Designing a minibinder against the exodeoxyribonuclease VII small subunit from Acidimicrobiia

Target sequence: MTDHAANPSSSMPDEPSGAIGYAEALAELESILRELEGSDVDVDHLADRVARAAQLIAVCRDRISGARVQIDEVLADLDAVVPPVQTSPGEPT

Starting binder sequence: NEEEEEELEEEEEELSRRQIRIFELAFPKLPDRPSPEAIERFHERVREAPSPREMGEFMEEFIREILAQ

Predicted complex (target, then binder):
């Protein structure tokens, strides 16, 4: 019989520990938003919900910031390779 | 390129609007009132007409300060 509780290892290892996907973070943020729009948010859970939302927002911002850094690196590489401003007919090479 | 940067900017603005909305909904449910100093700091920052990102960050700091009281 298959008494398989969980894969001992997978061909797709976990993302870096604690990393949540951007889409998953947005979905959880939306869930928290819907919960807060409801009238029955317990005070004890409010602090937890706010702290979680702040954590998820930080994850999303970190992903956006990382993407901007990668774009800046590409632009910097292009600037370092491209010769200074010239109006001559094309580059001599 | 230009489109990729524009898409990232739109994602950041949407995230900031979600942040603002979440904190707007949480604010009236907070157990404590903000201190006079926290109120003054928040008003001073809002007076400068911050971008949606800055507004979200100011609200987050404001809420966290209240929760830490």

All structures and binding outcomes here are computed predictions, not measurements.

Round 1. How does the starting binder, our first reference, respond to L8->F, E11->A and L25->V in its first helix?

Result: It ranks far higher, and the variant becomes the reference. The start has no reliable pose. Now F8 lies against target I64, A67, R68 and I71, A11 meets target I64, and V25 rests on target L33, L36 and E37. Nonpolar side chains plausibly anchor both ends of the helix, though the credit is shared.

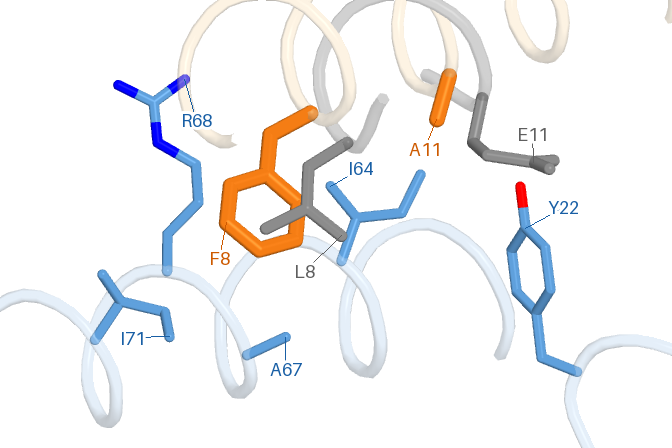
L8->F and E11->A near target Y22, I64, A67, R68 and I71, with old side chains gray, new ones orange and target residues blue. Throughout, dashed lines are the polar contacts of just the one model drawn; the discussion ignores those that don't recur across predictions.

Round 2. What follows from R18->L, E57->D and R64->L?

Result: The modelled interface improves, and all three are kept. Binder position 18 trades target L26 and a salt bridge with E30 for packing on L29. In the third helix, D57 gains a salt bridge to target R61, while binder E12 loses its own. L64 still contacts target V50, a nonpolar partner that probably suits leucine better than arginine.

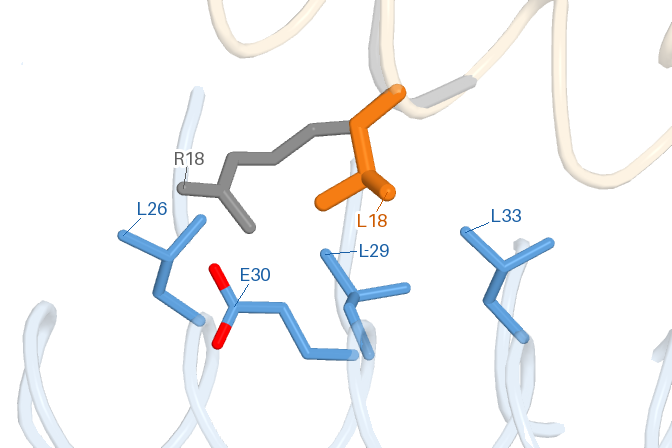
R18->L beside target L26, L29, E30 and L33.

Round 3. How do Q19->F, R21->V, F23->V and E60->Y fare?

Result: The design ranks far lower, so the reference stands. Binder position 19 loses its hydrogen bond to target R61, position 21 its salt bridge to E37, and position 23 its hold on V50. Y60 only grazes target A51. The pose shifts and binder D57 also parts from target R61, so lost polar pairings may explain much of the drop.

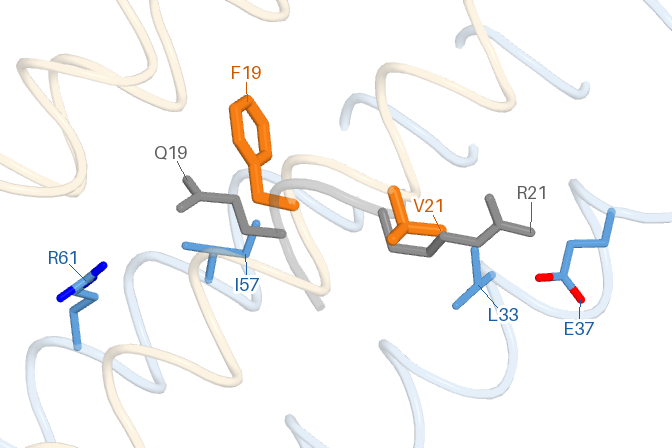
Q19->F and R21->V with target L33, E37, I57 and R61.

Round 4. What do E7->P and P31->K do?

Result: This pair ranks higher and is carried forward. Binder position 7 has no lasting target contact either way, and loop position 31 touches target V43 as before. Binder F8 picks up target I64, but the contacts otherwise say little about the gain.

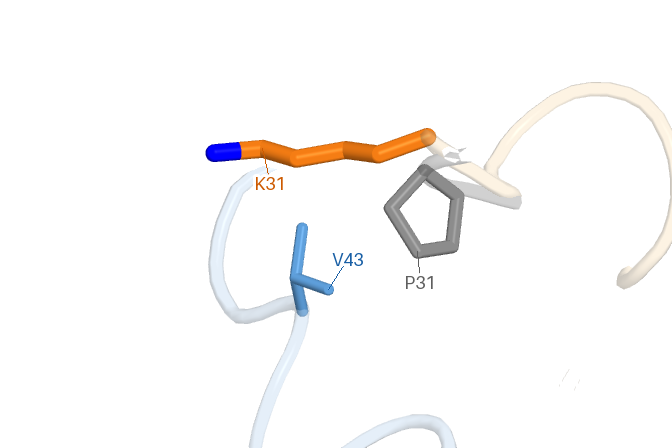
P31->K next to target V43.

Round 5. Where do L15->D, R53->Q and L64->I leave the design?

Result: Far below the reference, with no dependable pose. Binder L15 had nestled against target I57, C60 and R61, and burying a carboxylate there is probably costly. The changes to binder R53, beside target R61, and L64, on target V50, may contribute too.

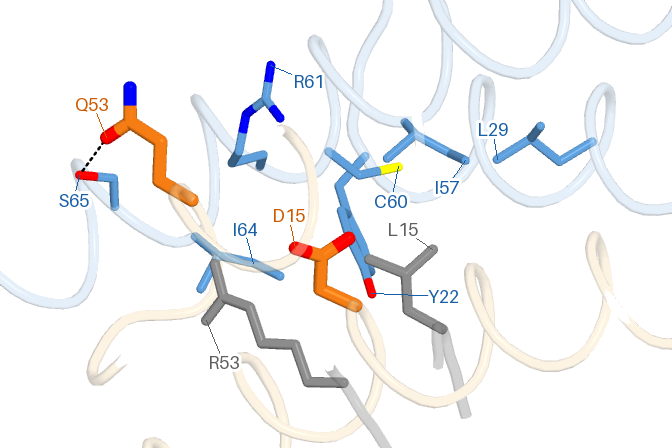
L15->D and R53->Q among target Y22, L29, I57, C60, R61, I64 and S65.

Round 6. What is the effect of Q19->L, R21->L and I22->Y?

Result: The modelled interface deteriorates sharply, and no clear pose remains. Leucines cannot supply the hydrogen bond from binder Q19 to target R61 or the salt bridge from binder R21 to target E37. Tyrosine may also be too large for the space I22 fills among target L29, L33 and A53.

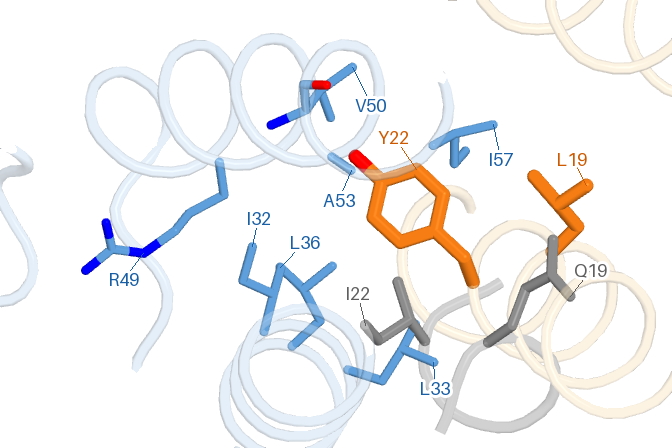
I22->Y and Q19->L with target I32, L33, L36, R49, V50, A53 and I57.

Round 7. How do L18->N and K29->Y compare with the reference?

Result: They rank much lower. Polar N18 merely brushes target L29 and E30, where leucine packed. Binder K29 lay along target L36 and L46 and hydrogen-bonded to the L36 backbone, whereas Y29 meets target V41 instead. Either loss could matter.

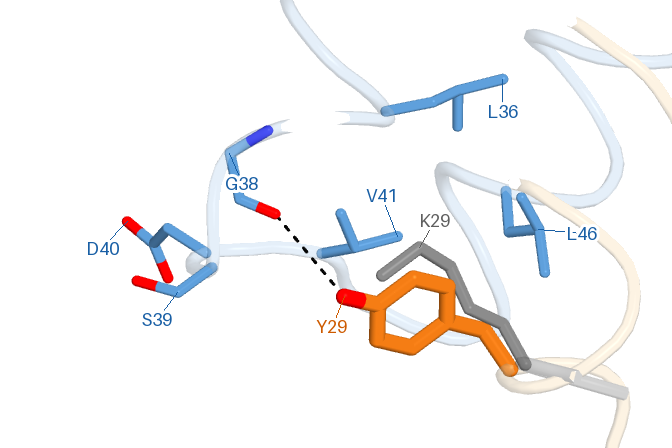
K29->Y near target L36, G38, S39, D40, V41 and L46.

Round 8. What happens with A11->K, E14->A and L64->Y?

Result: The variant ranks far lower. A14 removes a like charge near target E30, and K11 reaches target Y22 as well as I64, yet the combination fails to pay. Binder Y64 leaves target V50 for A54, and binder E4 loses target I71, suggesting that the larger side chains disturb the fit.

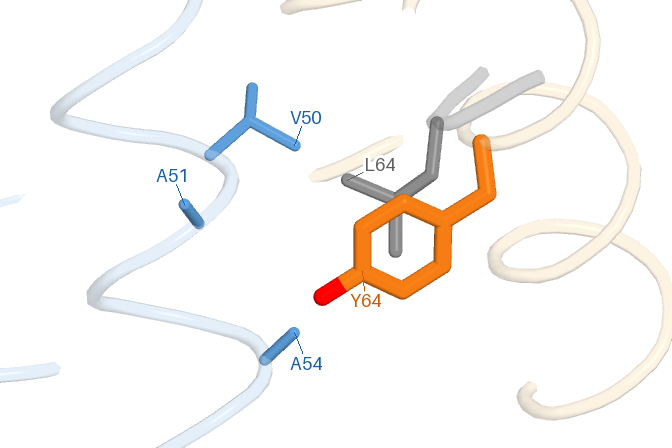
L64->Y beside target V50, A51 and A54.

Round 9. How does the design take A11->E, L30->M and R53->T?

Result: Its modelled interface deteriorates greatly. Restored glutamate at binder position 11 contacts target Y22 instead of I64, and T53 lets go of target R61. M30 settles on target L46, and binder E12 replaces E5 as the salt-bridge partner of target R68. These new contacts apparently do not offset the losses.

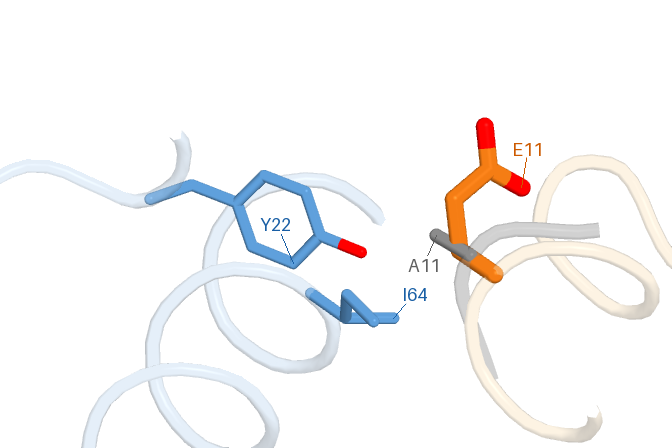
A11->E with target Y22 and I64.

Round 10. What comes of V25->I, R53->K and D57->Y?

Result: The ranking falls a long way. Binder I25 keeps target L36 and E37 but loses L33, and binder L18 comes off target L29 and E30. K53 and binder S16 form hydrogen bonds with target R61, but Y57 gives up the salt bridge to it, a likely cost.

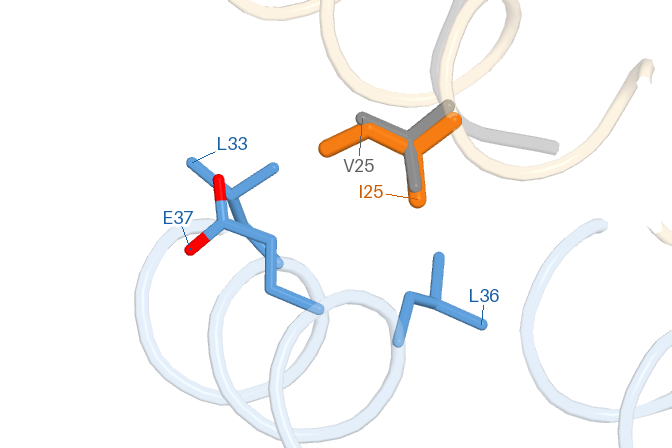
V25->I against target L33, L36 and E37.

Round 11. What about E14->D, F23->R and R53->K?

Result: This design ranks far lower and has no trustworthy pose. The changes at binder positions 14 and 53 preserve charge. F23->R puts a charge where a ring rested on target V50, making it the likeliest cause, though it is not tested alone.

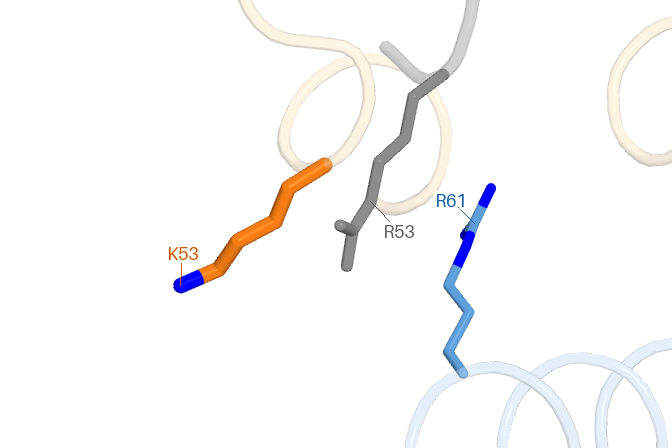
R53->K overlaid on the reference pose, beside target R61.

Round 12. How do E12->L, V25->W and A26->T affect the model?

Result: The interface deteriorates severely, leaving the binder's placement uncertain. Tryptophan may overfill the site of binder V25 on target L33, L36 and E37. Threonine adds bulk near target L46 and V50, and L12 removes an acid next to target I64.

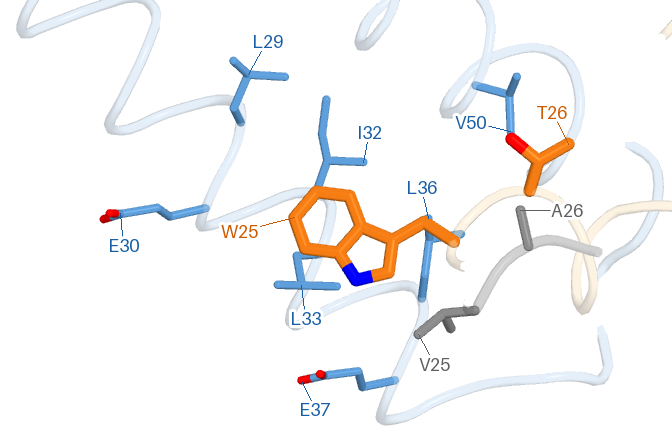
V25->W and A26->T overlaid on the reference pose, with target L29, E30, I32, L33, L36, E37 and V50.

Round 13. Where do E14->I, V25->M and D57->Q rank?

Result: Much lower, again without a reliable pose. Neutral Q57 cannot form a salt bridge with target R61, and methionine may fit against target L33 and L36 less neatly than valine. Removing the binder's like charge near target E30 does not rescue the combination.

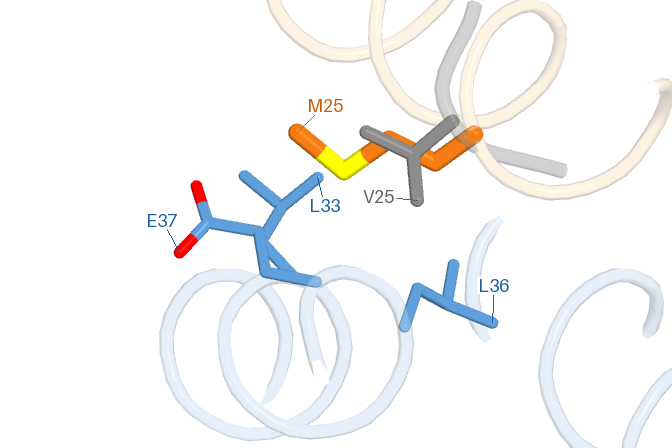
V25->M near target L33, L36 and E37.

Round 14. What do E2->P, E5->L and E44->R bring?

Result: A steep fall in rank. Binder positions 2 and 44 have no stable target contact before or after. L5 still touches target R68 but cannot pair with its charge, and the salt bridge from binder D57 to target R61 also disappears. These lost pairings may account for the fall.

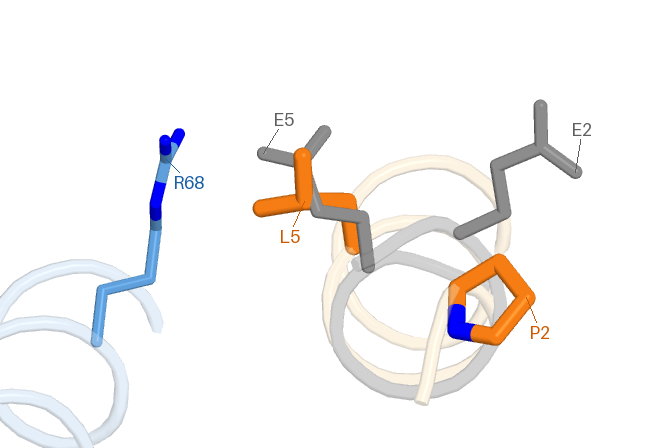
E5->L and E2->P with target R68.

Round 15. How does the set A11->Y, R53->A, E60->F and L67->E perform?

Result: It ranks lower, so the reference is retained. Binder F60 spreads across target V50, A53, A54 and I57, and Y11 keeps target I64. However, E67 loses target V50, A53 of the binder hardly reaches target R61, and binder I22 slips off target L29. The ring's extra packing may partly offset these losses.

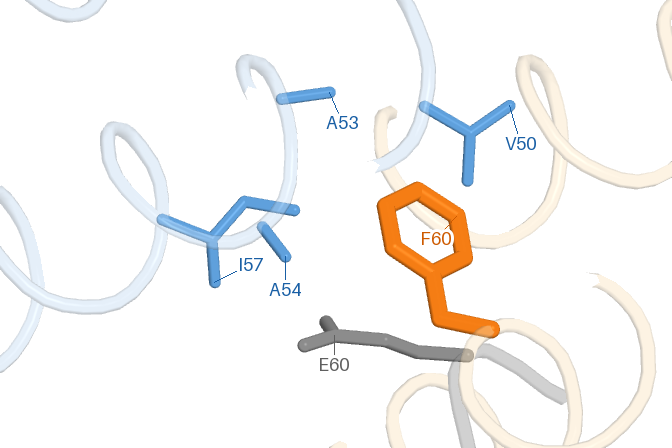
E60->F over target V50, A53, A54 and I57.

Round 16. What is the outcome of E12->F and K29->M?

Result: The modelled interface deteriorates drastically, and no pose is well defined. Methionine resembles the stem of binder K29 but lacks the amine to hydrogen-bond with the backbone of target L36. F12 replaces an acid with a bulky ring beside target I64. Either could be responsible.

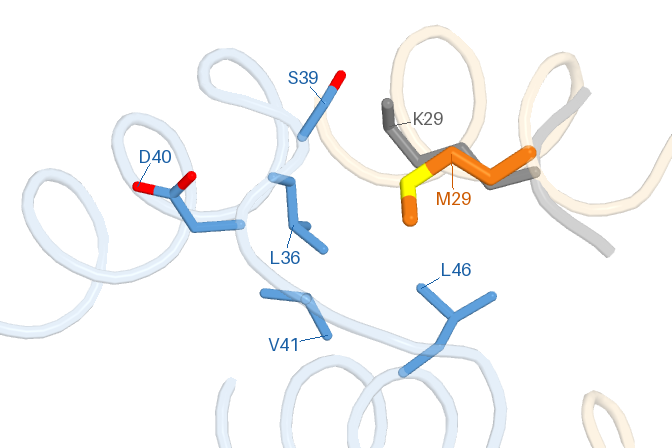
K29->M near target L36, S39, D40, V41 and L46.

Round 17. What happens with E12->D, R45->E, E60->Q and E65->R?

Result: The design ranks higher and becomes the reference. Binder D12 exchanges packing on target I64 for a salt bridge to R61, and binder S16 adds a hydrogen bond to that arginine. Q60 stays on target A54, while binder positions 45 and 65 make no lasting target contact. Better pairing around target R61 is a plausible explanation, though no change is isolated.

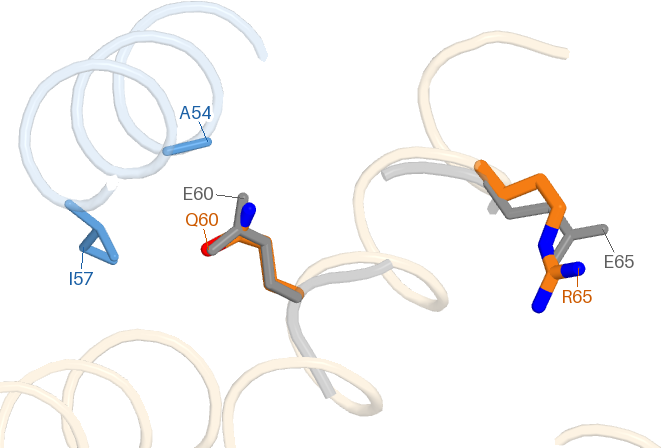
E60->Q and E65->R with target A54 and I57.

This design, carrying the changes from rounds 1, 2, 4 and 17, is the best overall. It ranks far above the start and has a confidently predicted interface.

Final binder sequence: NEEEEEPFEEADEELSRLQIRIFEVAFPKLKDRPSPEAIERFHEEVREAPSPREMGDFMQEFILRILAQ

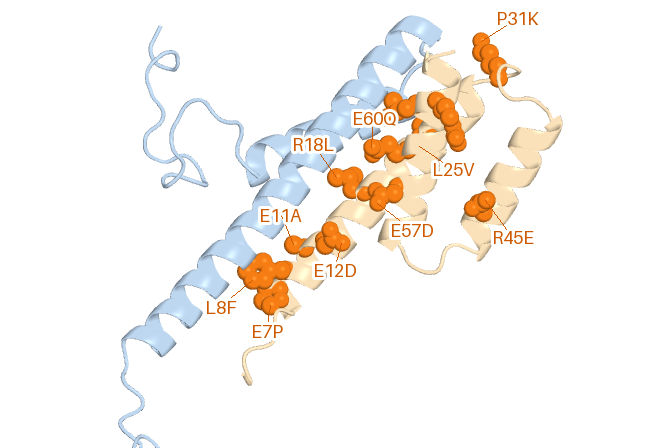
The final complex, with the target pale blue, the binder pale orange and side chains that differ from the start as orange spheres.

The predictions favor nonpolar side chains of fitting size along the target's helices. On the binder's first helix, these are aromatic F8 on target I64, A67, R68 and I71, small A11 on I64, L15 on I57 and C60, L18 and I22 on L29, F23 on V50, and compact V25 on L36. From the third helix, binder L64 and L67 cover target L46, A47, V50 and A51.

They also favor polar partners around that packing. Target R61 takes salt bridges from binder D12 and D57 and hydrogen bonds from S16 and Q19. Target R68 pairs with binder E5, and the backbone of target L36 and S39 with binder K29. Binder R53 is worth keeping despite its like charge beside target R61, since every variant replacing it ranks lower.

Because changes always come in groups, the cautions are inferences. The predictions disfavor charges at binder positions 15 and 23, enlarging A11, I22 or V25, and replacing the polar groups at positions 5, 12, 19, 21, 29 and 57 with hydrophobic ones.